Q: The target is an HTH-type transcriptional regulator of the MtrR family, from Desulfobacteraceae. All structures and outcomes here are what a structure prediction model leads us to expect, not measurements, and real binding may differ.
Target sequence: MSKKNDILRSAITLFADRGFQDASMTEVARMGGVSGATVFYHFKSKETLFLTALETVKDGIIEEFDAYLDQHEFASGIDLVEGIISFYLYLAGSMEEWFLLLHSHYPYKLALVNKECRSHLEKIYNSLVDIFERAVALGRKDGSILADDTRKTALVIFSMVDGVVRFKIYNLYDTGALYMDLINSCRKILKYKT
Starting binder, a nanobody numbered sequentially along the chain: QVQLVESGGGPVEAGGSLRLSCAASGRGLRLYAFAWFRQAPGKEREFLSVLYRATGFTSIADSVKGRFTMSRDPAKITVYLQMNGLKPEDTAVYYCAARRDYSDDDDADEDIYDDWGQGTQVTVSS

Predicted starting complex, target first:
């Protein structure tokens, strides 16, 4: 019901479809059924709208994971990590706009020269990595995961999974064929004590 | 905001049993772990057990291992502490605690727990 939320949904769709450069605030307004003035009232720039759209996607991913984890039973931390990997890949397929936005080039380019953008992007990815990190930590507590460094292990696992997501959303490789190899590789990493 | 309410305390004879309950309520029950602590008169607060919400995995402090068991309800919002073979030295206020996020700190570190109940008194008589 919020005009701000309608603008954000339209922005996500438009940015995912056209990228940052080719999307306009005027078109976001038209898609959201609001005036251009209303969009500028809520978001002072296209850059701010884009970063807010990214944060909205991150919040949506977190909500989907919370629902998934509440509705499923896991026998151990390593099974939980595997479930998280599977659901992240599923979500990337079912919510392609979200992952196209997360993988767009613009925020990474901006982060090289803009400290606020870099901080914003780091917080988004920290929230996503935390989903994996919490499960790795649990697996170390219950003995199902033998890795020595919870944070680094979670970052490596996330990086591998996110790389497969990139192939999936851009249709570069048969990612369905990679699924079992990804899972098996992640389990080896999780069972390896350094 | 998460509220924790302990119940099930009271007087019990040595060798007896009690089952403590801790019910979580509030907005956004996205908890990482629950723990039980106790504080006897004149002593520091003591860690007893932890339960990780996602898997139900538990760990029990050595001092009560074999006598105390932690468990949860199917909805994952209530945890229990089953106390068997109670001794007079188990007399204490028992506290439920919860934390929302992962931490590298020891599960026995009180500072990692975000929410605390008011406590329930357990009194074990000879």
């Amino acid at each position: 019901m919020s005009k701000k939320n309608d603008i954000l949904r339209s922005a996500i769709t438009l940015f995912a479809d056209r990228g940052f450069q080719d999307a306009s605030m005027t078109e976001v307004a038209r898609m959201g059924g609001v005036s251009g003035a209303t969009v500028f009232y809520h978001f002072k720039s296209k850059e701010t709208l884009f970063l807010t759209a990214l944060e909205t996607v991150k919040d949506g991913i977190i909500e989907e994971f919370d629902a998934y984890l509440d509705q499923h039973e896991f026998a151990s931390g390593i099974d939980l990590v595997e479930g998280i990997i599977s659901f992240y890949l599923y979500l990337a397929g079912s919510m392609e706009e979200w992952f196209l936005l997360l993988h767009s080039h613009y925020p990474y380019k901006l982060a090289l020269v803009n400290k606020e953008c870099r901080s914003h992007l780091e917080k988004i990815y920290n929230s996503l990595v935390d989903i994996f990190e919490r499960a790795v930590a649990l697996g170390r507590k219950d003995g199902s995961i033998l890795a020595d460094d919870t944070r680094k292990t979670a970052l490596v696992i996330f990086s591998m999974v996110d790389g497969v997501v990139r192939f999936k959303i851009y249709n570069l490789y048969d990612t369905g064929a990679l699924y079992m190899d990804l899972i098996n590789s992640c389990r080896k990493i999780l069972k390896y004590k350094t | 905001q998460v509220q924790l309410v302990e119940s099930g305390g009271g007087p019990v004879e040595a060798g007896g049993s009690l089952r403590l309950s801790c019910a979580a309520s509030g907005r956004g029950l996205r908890l990482y772990a629950f723990a039980w602590f106790r504080q006897a008169p004149g002593k520091e607060r003591e860690f007893l057990s932890v339960l990780y919400r996602a898997t139900g995995f538990t760990s029990i402090a050595d001092s009560v291992k074999g006598r105390f068991t932690m468990s949860r309800d199917p909805a994952k919002i209530t945890v229990y502490l089953q106390m068997n073979g109670l001794k007079p030295e188990d007399t204490a206020v028992y506290y439920c605690a919860a934390r929302r996020d992962y931490s590298d700190d020891d599960d026995a570190d009180e500072d990692i727990y975000d929410d605390w109940g008011q406590g329930t008194q357990v009194t074990v008589s000879s």
I am working through a panel of designs and would like your view. Does F57N/D101V/D107F, one substitution in CDR2 and two in CDR3, make the binder stick better to the target?

A: No, it is predicted to make binding much worse, so the starting design stays the running best. There, the binder's Phe57 packs on the target's Lys141 and Asp142, Asp101 forms a salt bridge with Arg134, and Asp107 forms one with Lys141. For the mutant, the model settles on no reliable arrangement, so its new contacts can't be read. Two acidic side chains that pair with basic target residues are gone, which may be part of the reason, but the three substitutions can't be separated.

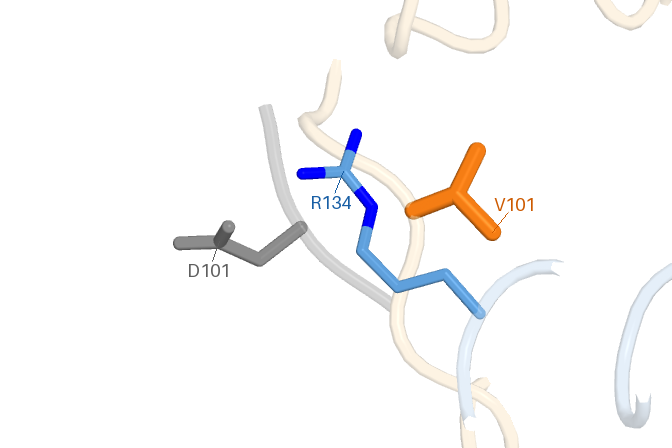
Close-up of D101V, laid onto the earlier design's pose, with the old side chain in gray, the new one in orange and the target's Arg134 in blue. These views use one predicted model apiece and draw its polar contacts as dashes; only those that persist from model to model count as bonds in the text.

Q: Could you give me your verdict on Y32W/T55F/D101Y, spread over CDR1, CDR2 and CDR3: a help, a hindrance, or neither?

A: A hindrance, and a large one by prediction; the starting design is kept. Its Tyr32 side chain hydrogen-bonds to the backbone of the target's Arg134 and Leu138 and packs on Arg134. Thr55 sits against Phe74, Ser76 and Leu138, and Asp101 pairs with Arg134. The mutant again yields no dependable pose. Two side chains grow bulkier and one loses its charge, so crowding and a lost salt bridge are both possible causes, with nothing to tell them apart.

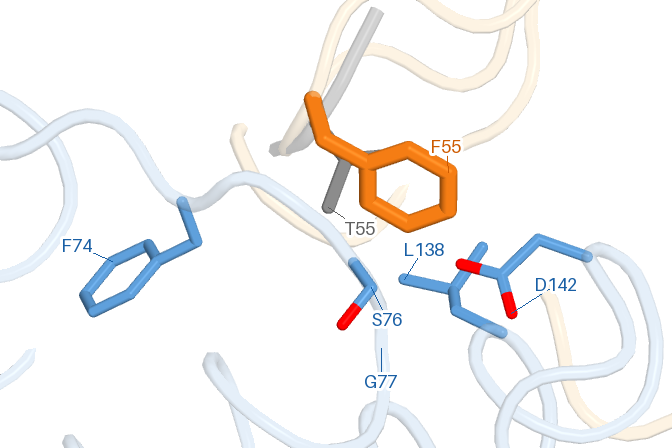
Close-up of T55F, with the target's Phe74, Ser76, Gly77, Leu138 and Asp142.

Q: Is the D105E/D107V variant, both substitutions in CDR3, a weaker or stronger partner for the target?

A: Much weaker, according to the model, and the running best is unchanged. In it, Asp105 only grazes the target's Lys141, while Asp107 holds that same lysine in a salt bridge. No trustworthy pose emerges for the mutant. Valine has no charge to offer Lys141, so losing that pairing is a plausible cause, though D105E changed alongside it.

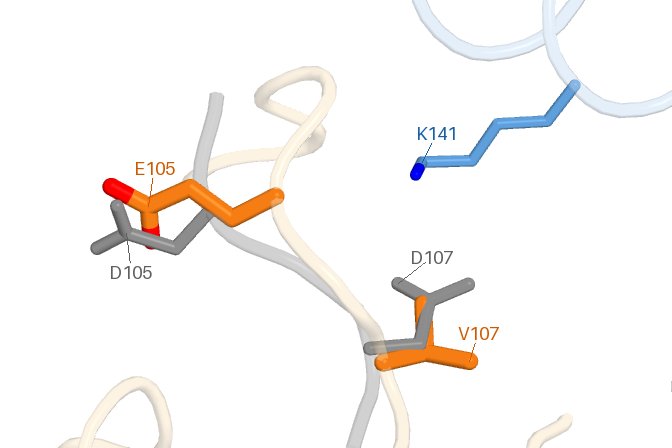
Close-up of D107V and D105E, with the target's Lys141.

Q: What's the binding outcome of Y32L, a single substitution in CDR1?

A: A predicted reduction, so Tyr32 stays. The tyrosine both packs on the target's Arg134 and hydrogen-bonds to the backbone of Arg134 and Leu138. Leu32 keeps only a light touch on Arg134, and the salt bridge between the binder's Asp101 and Arg134 disappears too. Leucine has neither a hydroxyl nor an aromatic ring, which probably explains the weaker hold.

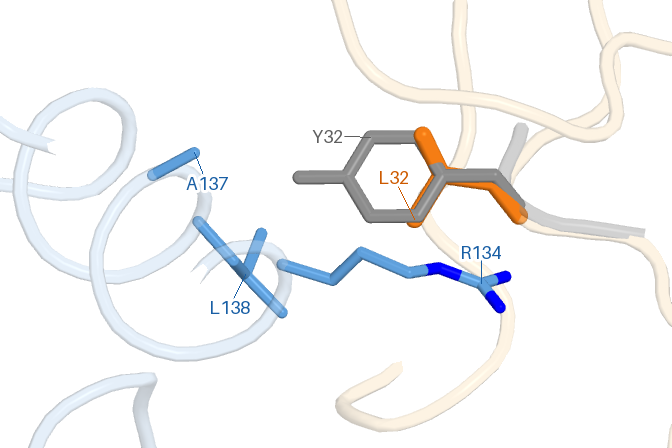
Close-up of Y32L, with the target's Arg134, Ala137 and Leu138.

Q: Does Y32N/A54V, pairing a CDR1 substitution with one in CDR2, make the binder stick better?

A: No, binding is predicted to stay roughly where it was, and neither substitution is carried forward. Asn32 loses the tyrosine's hydrogen bonds and most of its contact with the target's Arg134. Val54, larger than the alanine it replaces, now packs on Phe74 and Leu80. In CDR3, Asp104 gains a hydrogen bond to Thr150 and Asp105 a backbone one to Lys141, while Tyr102 no longer packs on Glu133. The gains may offset the losses, but the pair can't be untangled.

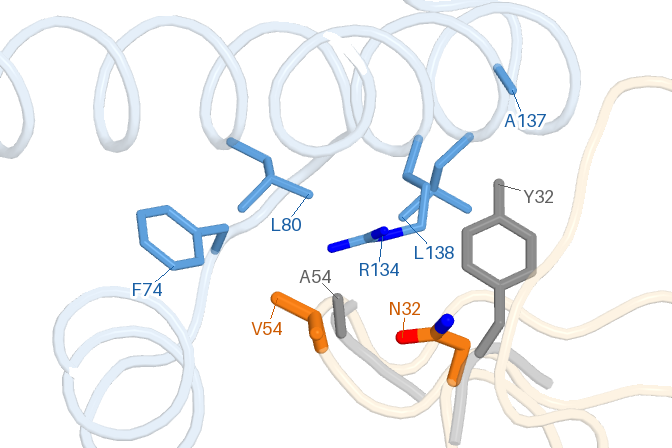
Close-up of A54V and Y32N, with the target's Phe74, Leu80, Arg134, Ala137 and Leu138.

Q: And your verdict on R53Y in CDR2: a help, a hindrance, or neither?

A: A help, the model predicts, and R53Y joins the running best. Arg53 forms a salt bridge with the target's Asp70; Tyr53 makes no lasting contact of its own. Instead the binder resettles, and its Arg30 moves from Asp66 to Asp70, also packing on Leu69. Tyr32 gives up its hydrogen bond to the backbone of Arg134. Perhaps removing one arginine leaves Asp70 free for the other, although that alone doesn't show why the total improves.

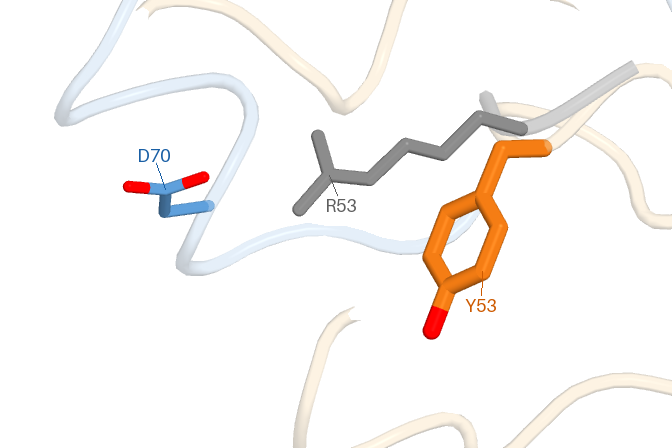
Close-up of R53Y, with the target's Asp70.

Q: Is R27N/G28N/Y52E, two substitutions in CDR1 and one in CDR2, a weaker or stronger partner than the running best?

A: Weaker, by prediction, and none of the three is kept. Arg27 has salt bridges with the target's Glu63 and Asp66, and Asn27 has no stable contact. Asn28, like Gly28, makes only slight contact. Tyr52 packs on Leu138 and Lys141; Glu52 keeps Leu138 and gains a salt bridge with Arg134, but leaves Lys141. The binder also shifts, with Arg30 trading its salt bridge with Asp70 for one with Glu73. Losing a positive charge beside acidic residues may hurt, but no single substitution can be blamed.

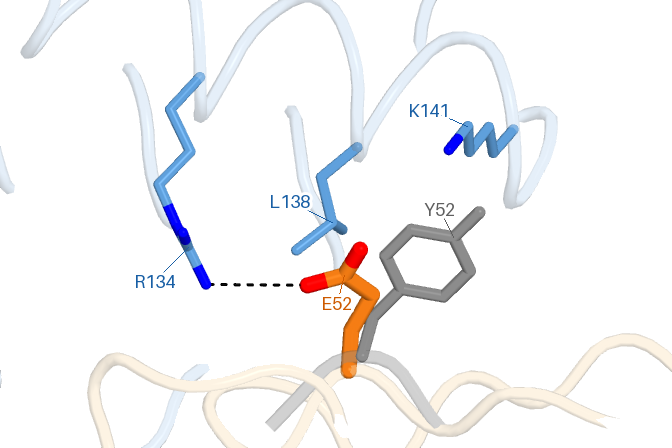
Close-up of Y52E, with the target's Arg134, Leu138 and Lys141.

Q: What's the outcome of D101R in CDR3, which reverses a charge?

A: No meaningful shift is predicted, so Asp101 remains for now. In the running best, which carries Tyr53, Asp101 no longer has a stable partner on the target, and Arg101 doesn't find one either. With neither side chain engaged, a neutral result makes sense.

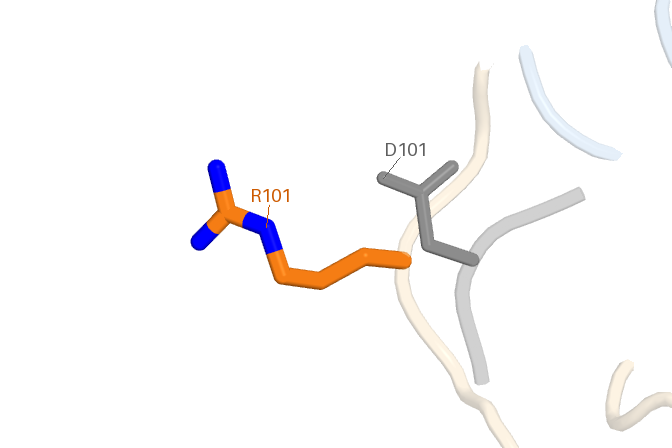
Close-up of D101R, with no target residue close enough to be drawn.

Q: Does R30K/Y53Q, one substitution in CDR1 and one in CDR2, make the binder stick better?

A: Yes, improved binding is predicted, and both substitutions enter the running best. Arg30 packs on the target's Leu69 and Asp70 and bonds with Asp70. Lys30 keeps Leu69, forms a salt bridge with Glu73 instead, and its side chain hydrogen-bonds to the backbone of Leu69 and His72. Gln53, like Tyr53, has no lasting contact. Elsewhere, the binder's Ala54 now packs on Leu80 and its framework Arg72 pairs with Glu73. The new lysine contacts are a likely source of the gain, though Y53Q could contribute indirectly.

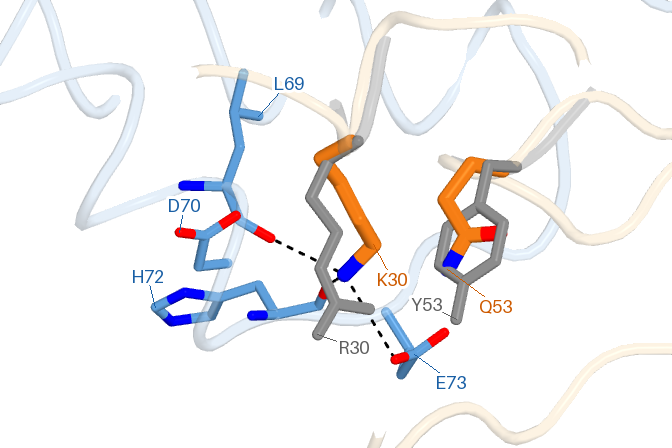
Close-up of R30K and Y53Q, with the target's Leu69, Asp70, His72 and Glu73.

Q: Your verdict on Y102F/S103V, neighbours in CDR3: a help, a hindrance, or neither?

A: A hindrance, as the model sees it, and the running best stands. Tyr102 packs on the target's Arg134, Ala137 and Leu138; Phe102 keeps only Arg134. Val103 does pack on Glu133, where Ser103 only brushes Lys141, and the binder's Asp101 is no longer uncomfortably near the like-charged Asp130. Those changes evidently don't make up the difference. The smaller contact at 102 is one possible reason, but the two substitutions came together.

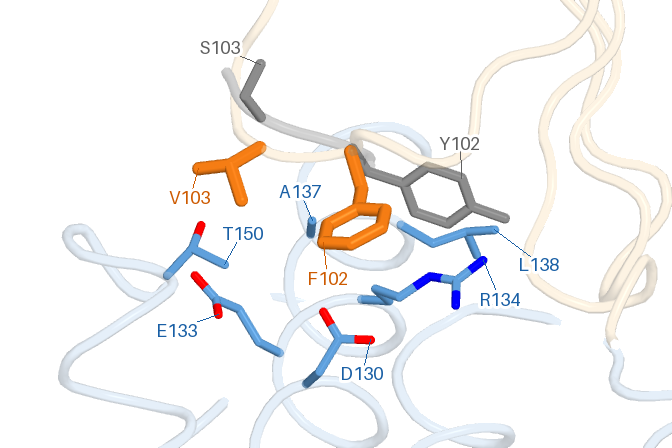
Close-up of Y102F and S103V, with the target's Asp130, Glu133, Arg134, Ala137, Leu138 and Thr150.

Q: Is T55S/S103A, in CDR2 and CDR3, a weaker or stronger partner?

A: Weaker, it is predicted, so Thr55 and Ser103 stay. Thr55 packs on the target's Phe74, Ala75, Ser76 and Leu138, while Ser55 touches the same area only lightly. Ala103 loses even the faint contact Ser103 had with Lys141, and Ala54 comes away from Leu80. Serine lacks threonine's methyl group, which may be what loosens this patch, with S103A a lesser suspect.

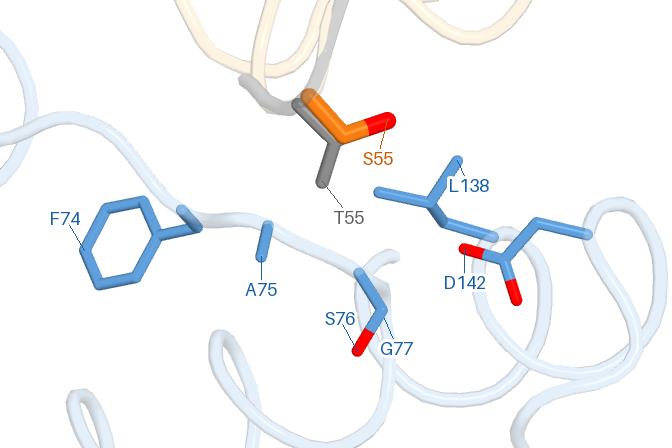
Close-up of T55S, with the target's Phe74, Ala75, Ser76, Gly77, Leu138 and Asp142.

Q: What's the outcome of D101R/S103V/I112V, all three in CDR3?

A: A predicted improvement, and all three are carried forward. In this running best, with Lys30 and Gln53, Asp101 lies close to the target's Asp130, and like charges repel. Arg101 turns that into salt bridges with Asp130 and Glu133. Val103 packs on Glu133 and Thr150, while position 112 has no stable target contact before or after. The charge reversal fits the acidic surroundings and is the likeliest contributor, but the mutant doesn't isolate it.

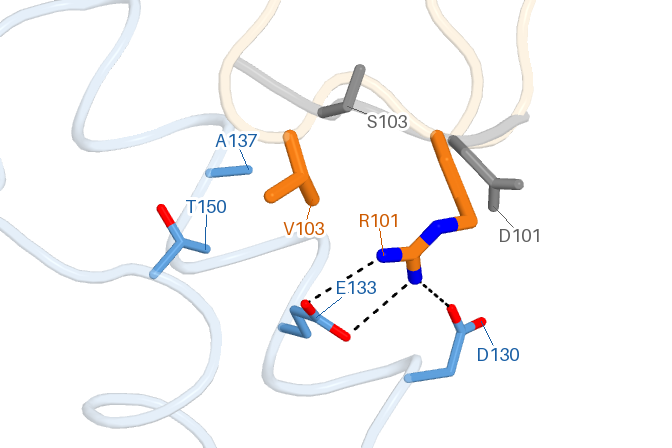
Close-up of S103V and D101R, with the target's Asp130, Glu133, Ala137 and Thr150.

Q: Does A54D/T55Y/Y102D, two substitutions in CDR2 and one in CDR3, make the binder stick better?

A: No, much worse binding is predicted, and the running best is retained. The mutant adopts a different pose. Asp54 pairs with the target's Arg134 instead of packing on Leu80. Tyr55 spreads over Leu69, Leu80, Ile84, Arg134 and Leu138, and its side chain hydrogen-bonds to the backbone of Ile131. Asp102, however, merely grazes Lys141 where Tyr102 packed on Arg134, Ala137 and Leu138. New contacts at 54 and 55 evidently don't rescue the design, and which substitution costs most is unclear.

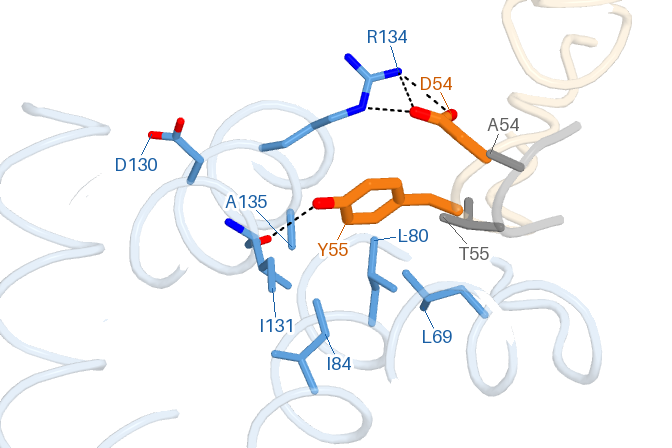
Close-up of T55Y and A54D, the old binder laid onto the new pose, with the target's Leu69, Leu80, Ile84, Asp130, Ile131, Arg134 and Ala135.

Q: And D107S, alone in CDR3: a help, a hindrance, or neither?

A: A hindrance, and a severe one in the prediction; Asp107 is kept. It forms a salt bridge with the target's Lys141. Serine is polar but uncharged, so it can't replace that pairing, and the model finds no convincing pose for the mutant. Here the substitution stands alone, so the predicted loss belongs to it.

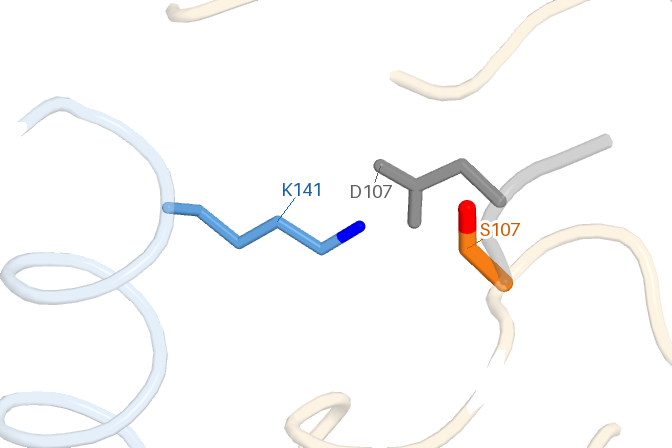
Close-up of D107S, with the target's Lys141.

Q: Is V103S, which restores the original serine in CDR3, a weaker or stronger partner?

A: Apparently neither: the model expects about the same binding, and Val103 stays in the running best. Val103 packs on the target's Glu133 and Thr150, and Ser103 keeps only Thr150. Next door, a backbone hydrogen bond to Lys141 passes from the binder's Asp105 to Asp104. The smaller serine seems to be tolerated here.

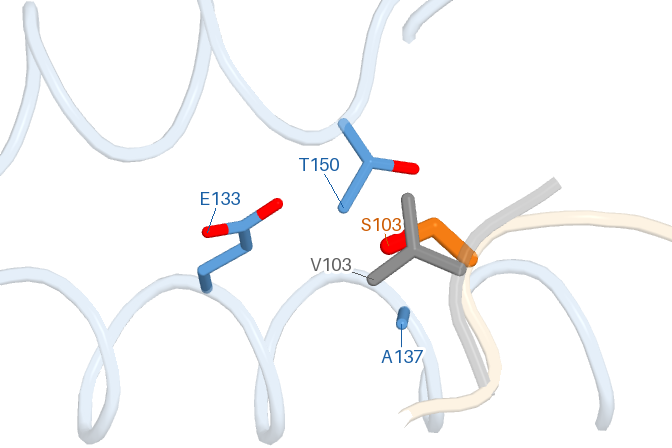
Close-up of V103S, with the target's Glu133, Ala137 and Thr150.

Q: What's the outcome of L31F in CDR1?

A: A large predicted reduction, so Leu31 remains. It packs on the target's Leu69, Ile131 and Arg134, and its backbone hydrogen-bonds to Arg134. Phe31 keeps Leu69 and Arg134 but loses Ile131 and the backbone bond. Other losses include Lys30's hydrogen bond to the backbone of Leu69 and Arg100's salt bridge with Asp130. Lys30 gains packing on Asp70 and Asp104 a hydrogen bond to Thr150, without making up for it. The bulkier ring probably fits poorly.

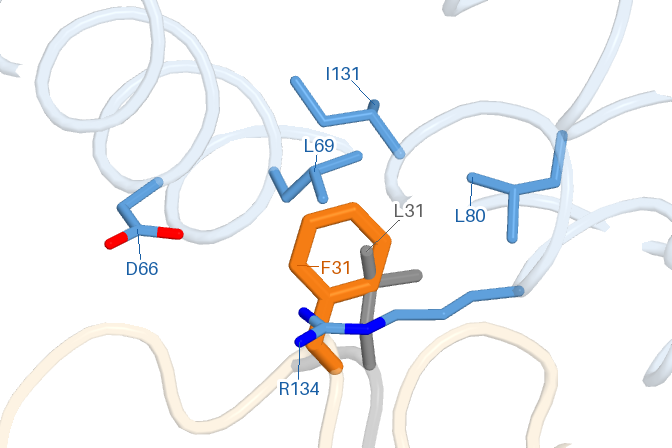
Close-up of L31F, with the target's Asp66, Leu69, Leu80, Ile131 and Arg134.

Q: Does F57E in CDR2 make the binder stick better?

A: No, it is predicted to make binding worse, and Phe57 stays. The phenylalanine packs on the target's Lys141 and Asp142, whereas Glu57 sits near Asp142 with the same negative charge. Tyr102 moves its packing from Arg134 to Lys141, and Val103 leaves Glu133. Leu31 gains Leu80, and Ala54 gains a backbone-to-backbone hydrogen bond with Phe74. Repulsion from Asp142, plus the lost aromatic packing, is a reasonable explanation.

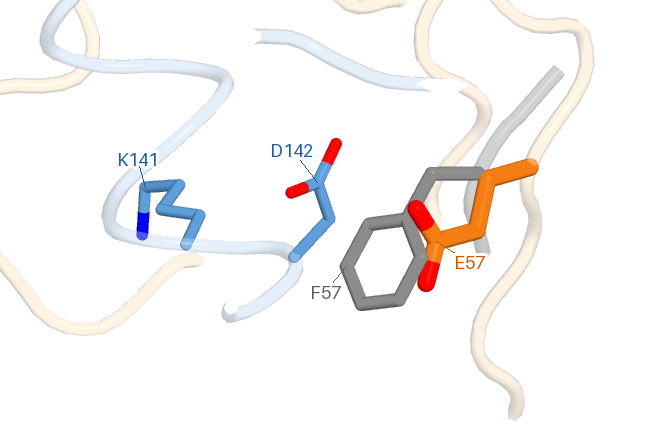
Close-up of F57E, with the target's Lys141 and Asp142.

Q: Your verdict on Q53A/R100K/Y102F, one substitution in CDR2 and two in CDR3?

A: A hindrance, with much weaker binding predicted, and none is adopted. Position 53 has no stable contact either way. Lys100 keeps its backbone hydrogen bond to the target's Arg134 and its packing there, but loses Arg100's salt bridge with Asp130. Phe102 keeps Arg134 and Ala137 but not Leu138, and Leu31 leaves Ile131. The lost salt bridge may matter, yet these modest changes don't fully explain so large a drop.

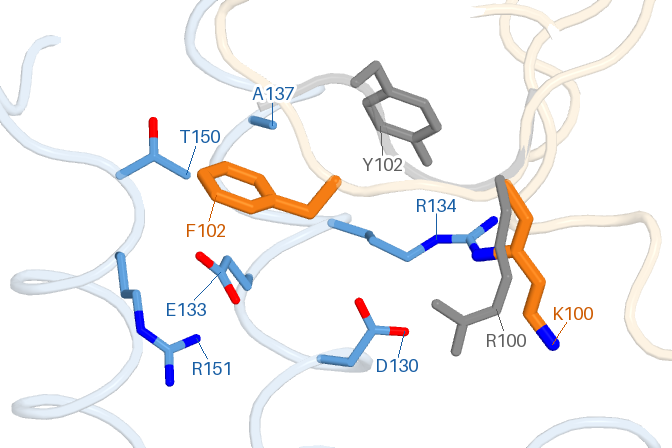
Close-up of Y102F and R100K, the old binder laid onto the new pose, with the target's Asp130, Glu133, Arg134, Ala137, Thr150 and Arg151.

Q: Which design is best overall, then?

A: The one carrying R30K/R53Q/D101R/S103V/I112V relative to the start. It is predicted to bind far better than the starting design, with a confidently modelled interface.
Final binder sequence: QVQLVESGGGPVEAGGSLRLSCAASGRGLKLYAFAWFRQAPGKEREFLSVLYQATGFTSIADSVKGRFTMSRDPAKITVYLQMNGLKPEDTAVYYCAARRRYVDDDDADEDVYDDWGQGTQVTVSS

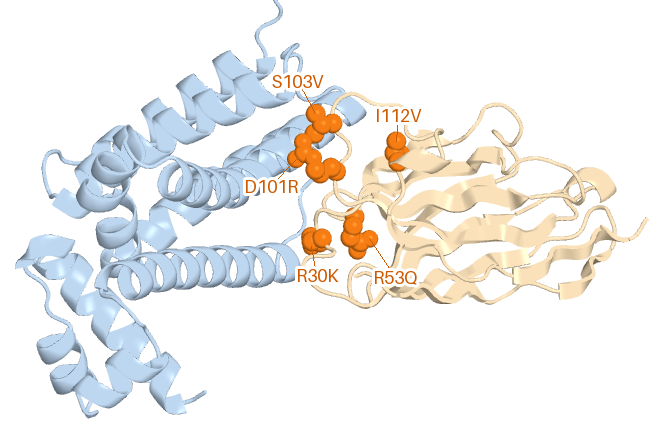
The whole final complex, with the target in pale blue, the binder in pale orange and the side chains that differ from the start as orange spheres.

Q: What does this target want from a binder?

A: The predictions favor matching charge to each patch. Near the target's Lys141, keep Asp107: replacing it with serine alone is enough to lose a reliable pose, and phenylalanine and valine fail in company. Near the acidic residues, basic side chains suit: Lys30 by Glu73, Arg100 by Asp130, and Arg101 by Asp130 and Glu133. Arg101 is neutral by itself in an earlier pose, so its value seems to depend on context.

Between the charges, shape matters. Leu31 is preferred to phenylalanine, and Phe57 to glutamate. Thr55 and Tyr102 look worth keeping, since every mutant that changes them is predicted to do worse, but always with other substitutions present. The same caution covers Tyr52. Tyr32 is better than leucine in the starting design, while asparagine is tolerated there alongside A54V.

Some positions are freer. Position 103 accepts valine or serine about equally. Position 53 needs no direct contact: removing its arginine helps, and glutamine serves in the final design. Above all, avoid acidic side chains beside Asp130 or Asp142, uncharged ones at 107, and extra bulk at 31.